# Nanobody designs against a mercuric transport protein

The target was the mercuric transport protein periplasmic component from a Deltaproteobacteria bacterium.

Target sequence: MKTAAFAFALCLSAAAFAGQKTETLKVSGWKCDKCPPKTAAKVKEIKGVETASVDRAKGELTVTYDDSKVKRADLENAVATSGFSVAK

Starting nanobody, numbered sequentially along the chain: QVQLVESGGGLVQAGGSLRLSCAASGRTESIFLMGWFRQAPGKERDIVAAISWRGGSTYYADSVKGRFTISRDNAKNTVYLQMNSLKPEDTAVYYCNADTGSPGDDPEGDSWGQGTQVTVSS

All structures and changes in binding described here were predicted, not measured.

## S to D at position 52 and Y to R at position 59

In the nanobody's CDR2, S52 grazed target A41, and Y59 lay against target P37 and V54. The design came out far behind the start in the prediction. No reliable pose emerged, perhaps because these nonpolar contacts suited charged side chains poorly.

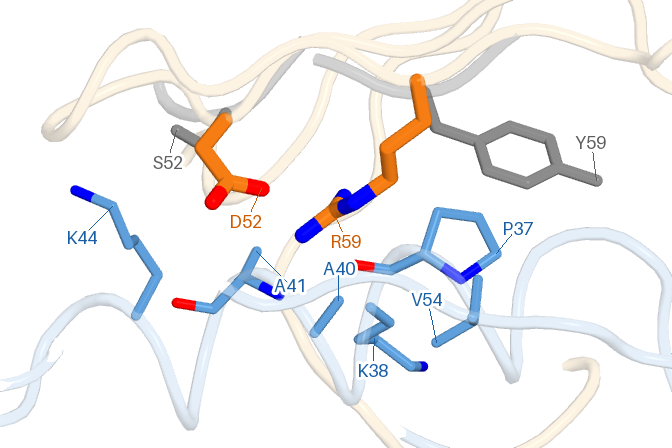
D52 and R59 laid onto the earlier pose near target P37, A41 and V54, with old side chains gray, new ones orange and target residues blue. Throughout, dashed lines are the polar contacts of just the one model drawn; a bond that most other predictions lack is treated as absent in the text.

## S to M at position 57

S57, also in CDR2, only brushed target K44. This replacement came out ahead in the prediction and became the incumbent. M57 packed against target P37, A40, A41 and K44. Its flexible, nonpolar side chain probably covered surface that serine could not reach, outweighing the loss of binder R54's salt bridge to target E45.

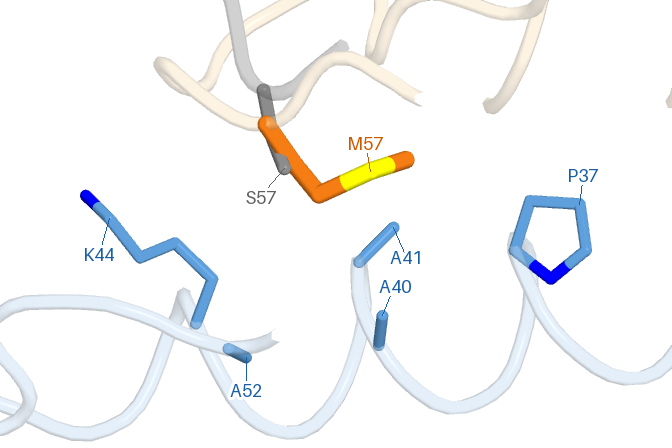
Position 57, S to M, with target P37, A40, A41 and K44.

## F to Y at position 32 and L to R at position 33

In CDR1, F32 rested on target A41, K42 and E45, and L33 on target P37 and K38. The prediction put this design far behind the incumbent, with no dependable pose. Arginine may have been repelled by the target's lysines, though the added hydroxyl could also have mattered.

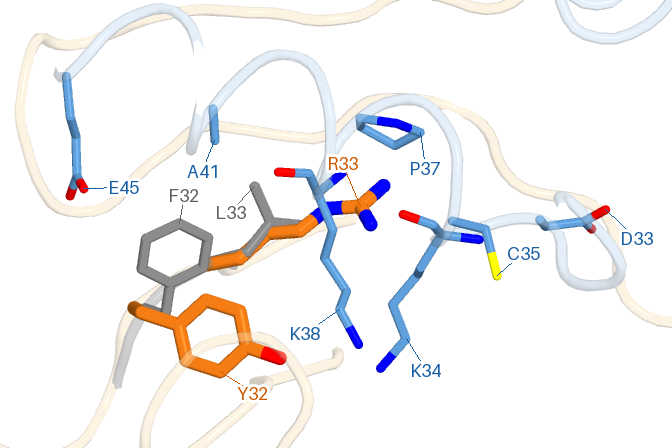
Y32 and R33 laid onto the earlier pose near target P37, K38, A41 and E45.

## P to Y at position 103 and D to Y at position 105

In CDR3, P103 made glancing contact with target T81, S82 and G83, while D105 sat against target C32. The pair came out ahead in the prediction and was kept. Y103 now packed on the residues proline had skimmed, and Y105 stayed on C32. The broad rings plausibly covered more surface, but neither could be credited alone.

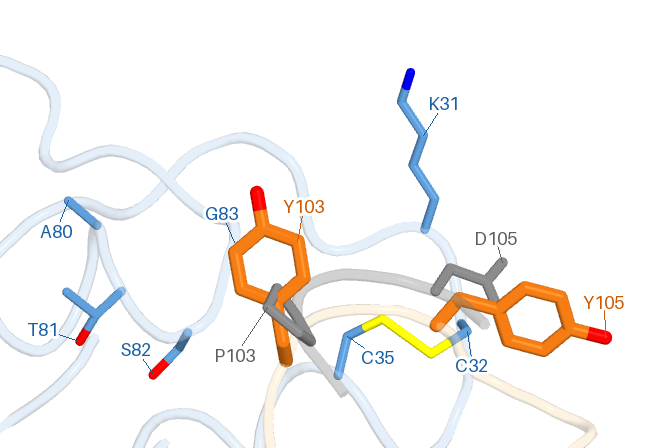
Y103 and Y105 with target C32, T81, S82 and G83.

## G to S at position 101 and S to D at position 102

The backbone of G101 in CDR3 hydrogen-bonded to target K38, and S102 hydrogen-bonded to target K42. Predicted to be ahead, this design became the incumbent. S101 kept the backbone bond, D102 formed a salt bridge with K42, and binder Y103 gained a backbone bond to K38 while leaving target T81. Charge pairing was a likely reason, although the replacements were not separated.

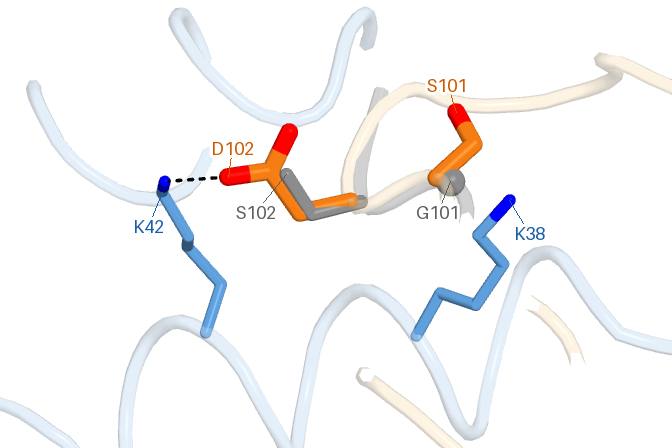
S101 and D102 with target K38 and K42.

## L to Q at position 33 and G to W at position 104

L33 now leaned on target K34, and G104 in CDR3 made backbone hydrogen bonds to target K38 and S82. This design fell far behind in the prediction. Q33 hydrogen-bonded to K38's backbone, and W104 touched target T39, K42, A78, V79 and S82. However, both of glycine's bonds and several CDR2 contacts vanished, suggesting that the nanobody had shifted.

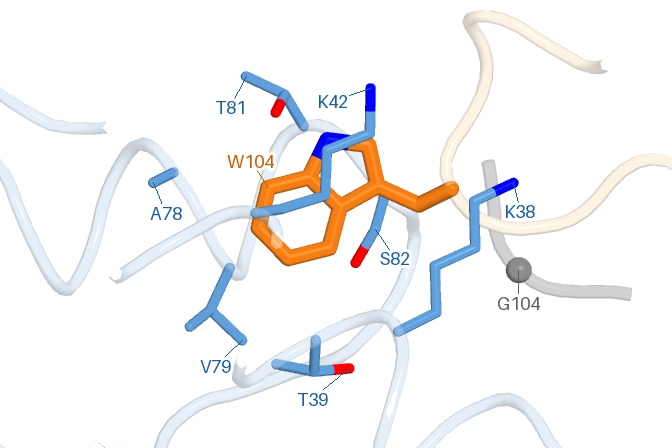
Position 104, G to W, with target K38, T39, K42 and S82.

## S to I at position 52 and D to P at position 110

S52 was packed against target A41, and D110 in CDR3 formed a salt bridge with target K34. The prediction left the pair far behind the incumbent and gave no trustworthy pose. Isoleucine may have crowded a tight spot, while proline removed a negative charge and could have distorted the loop.

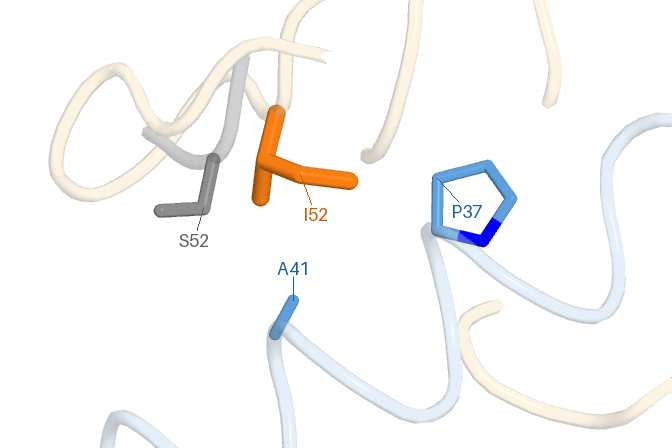
Position 52, S to I, with target P37 and A41.

## F to L at position 32 and G to Y at position 104

F32 spanned target K38, A41 and K42, while G104 held its backbone bonds to target K38 and S82. Together the replacements came out far behind in the prediction. L32 reached only A41, and Y104 traded glycine's bonds for packing on target G83 and F84. Either loss could have been responsible.

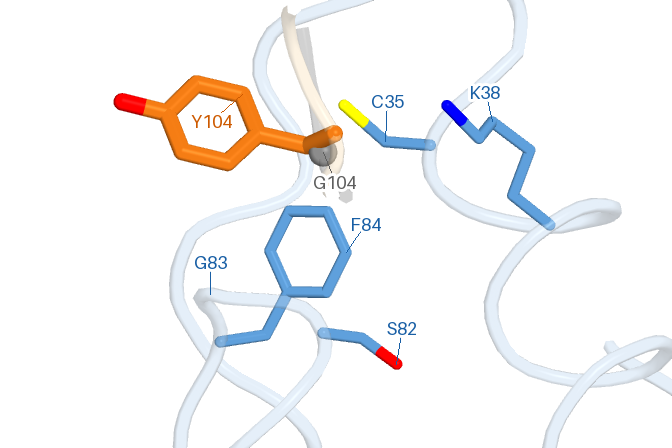
Position 104, G to Y, with target K38, S82, G83 and F84.

## S to Q at position 101 and Y to E at position 103

Both old residues bonded to target K38 through their backbones, and Y103 also covered target S82 and G83. In the prediction, the design finished behind the incumbent. Q101 preserved its bond, whereas E103 touched only target T81, so losing the ring's contacts seemed the likelier cause.

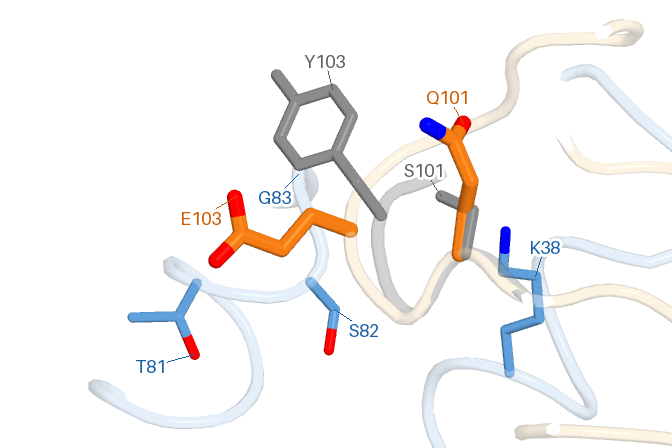
Q101 and E103 with target K38, T81, S82 and G83.

## R to N at position 54 and D to T at position 99

R54 in CDR2 had regained its salt bridge to target E45, and D99 in CDR3 paired with target K34 and K38. The predicted result was far behind the incumbent. N54 found no lasting contact and T99 merely grazed K34. Charge pairing had gone at both positions, and either might have mattered.

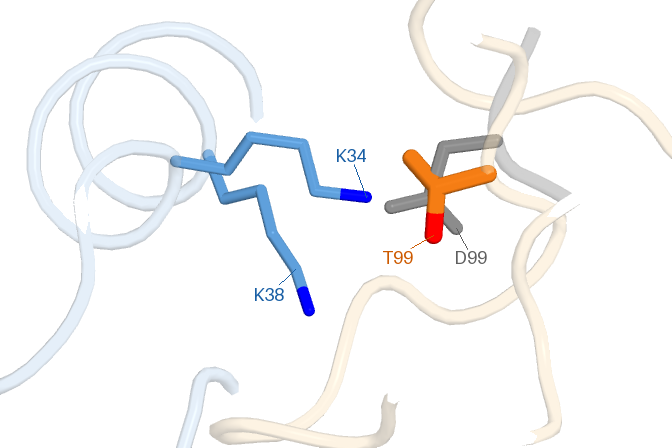
Position 99, D to T, with target K34 and K38.

## R to H at position 54

This replacement altered only R54, the partner of target E45. It came out about level in the prediction, and the incumbent stayed. H54 made no persistent contact, so that salt bridge appeared dispensable. This pointed toward the loss of D99 as the previous design's main problem.

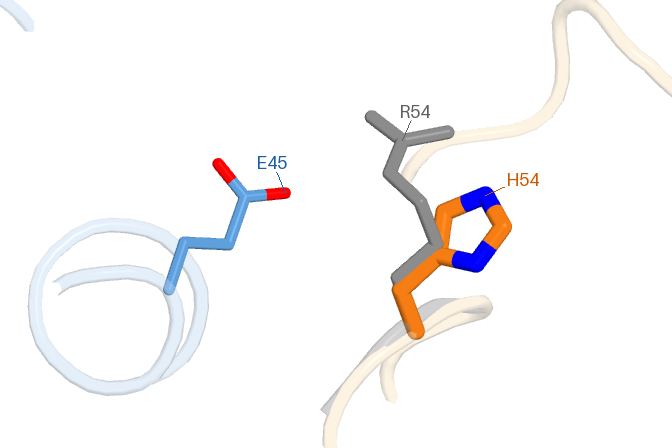
Position 54, R to H, with target E45.

## D to L at position 99 and G to M at position 104

D99 bridged target K34 and K38, and G104's backbone bonded to target K38 and S82. The prediction placed this combination far behind. Both new side chains packed on K38, and M104 also touched target K42 and kept the backbone bond to K38. Nonpolar contact apparently could not make up for the lost salt bridges and S82 bond.

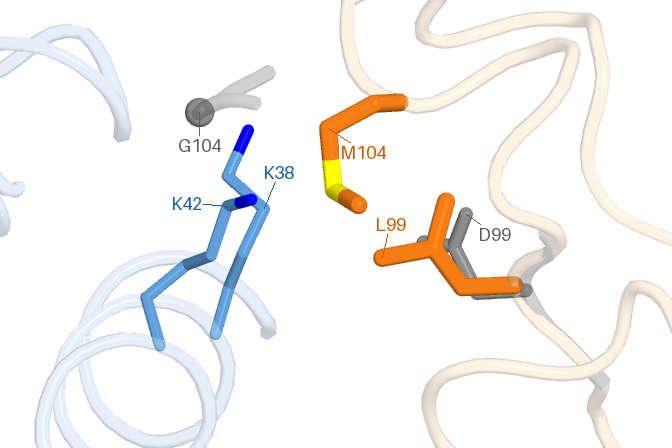
L99 and M104 with target K38 and K42, the old binder laid onto the new pose.

## Y to F at position 59

Y59 lay against target P37 and V54. Removing its hydroxyl left the design roughly even in the prediction, so tyrosine remained. F59 made the same contacts, suggesting that the ring did the work.

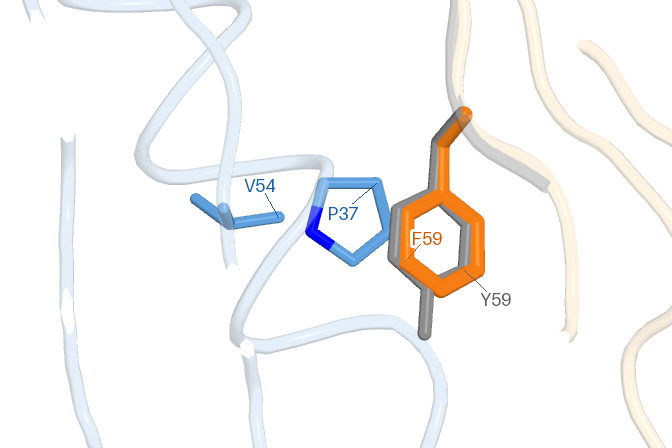
Position 59, Y to F, with target P37 and V54.

## D to S at position 99 and G to A at position 104

Here smaller replacements than before met D99, paired with target K34 and K38, and G104, bonded to target K38 and S82. The design came out behind in the prediction, though not far behind. S99 hydrogen-bonded to K34, and A104 kept the S82 bond and touched target F84, but lost the bond to K38. Preserving some polar contacts may have limited the cost.

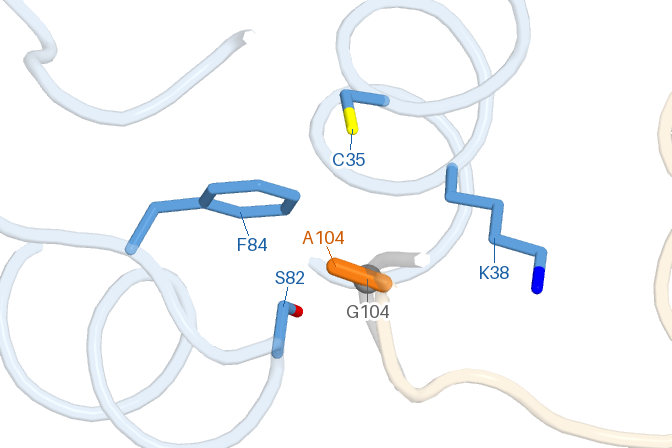
Position 104, G to A, with target K38, S82 and F84.

## G to P at position 55

The backbone of G55 in CDR2 hydrogen-bonded to target K44. The prediction showed essentially no change, and the incumbent stood. P55 only skimmed K44, and binder R54 lost its salt bridge, so neither interaction seemed essential.

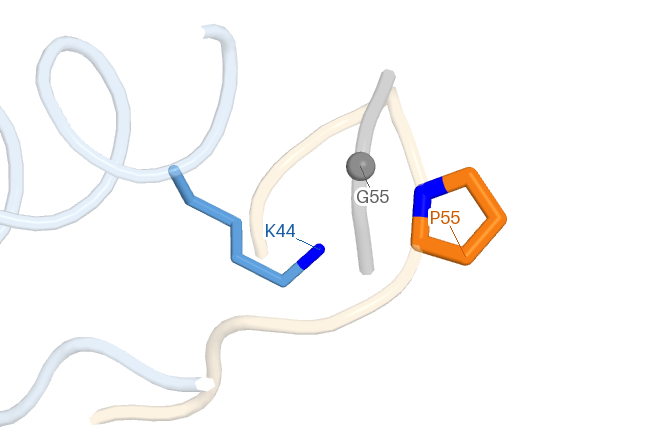
Position 55, G to P, with target K44.

## F to V at position 32 and G to A at position 55

F32 covered target K38, A41 and K42, and G55 bonded to target K44. This design ended far behind in the prediction. V32 had no stable contact, while A55 packed on K44 without the bond. Since proline had been tolerated at 55, losing the phenyl ring was the more probable cause.

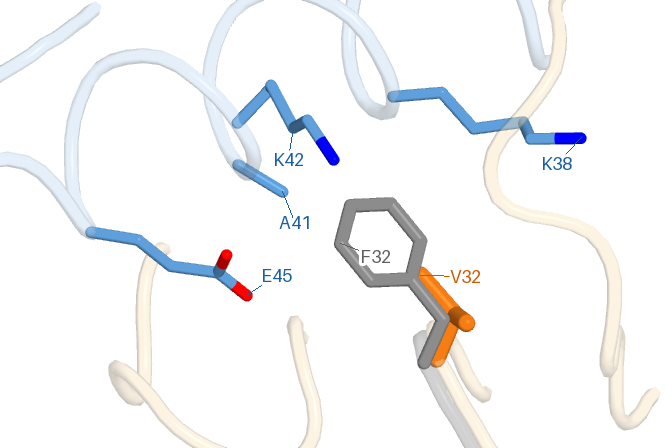
Position 32, F to V, with target K38, A41, K42 and E45.

## What the predictions favored

The best design carried M57, S101, D102, Y103 and Y105. It came out far ahead of the start in the prediction, with a confidently modelled interface.

Final sequence: QVQLVESGGGLVQAGGSLRLSCAASGRTESIFLMGWFRQAPGKERDIVAAISWRGGMTYYADSVKGRFTISRDNAKNTVYLQMNSLKPEDTAVYYCNADTSDYGYDPEGDSWGQGTQVTVSS

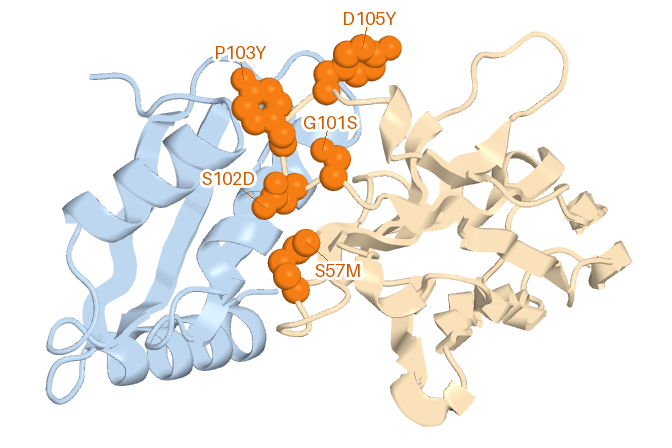
The final complex, with the target pale blue, the binder pale orange and side chains that differ from the start as orange spheres.

The predictions favored acidic binder residues facing the target's helical lysines: D99 against K34 and K38, D110 against K34, and D102 against K42. They also favored nonpolar cover, with M57 over target P37, A40, A41 and K44, F32 over K38, A41 and K42, and either Y or F at 59 over P37 and V54. Binder Y103 and Y105, introduced together, suited the target's S82, G83 and C32.

Binder positions 52 and 104 appeared best left small, with G104 making backbone bonds to target K38 and S82, while 54 and 55 tolerated the single replacements tried. The predictions argued against neutralizing D99, replacing F32, making L33 polar or enlarging G104, although each was tested only alongside another replacement.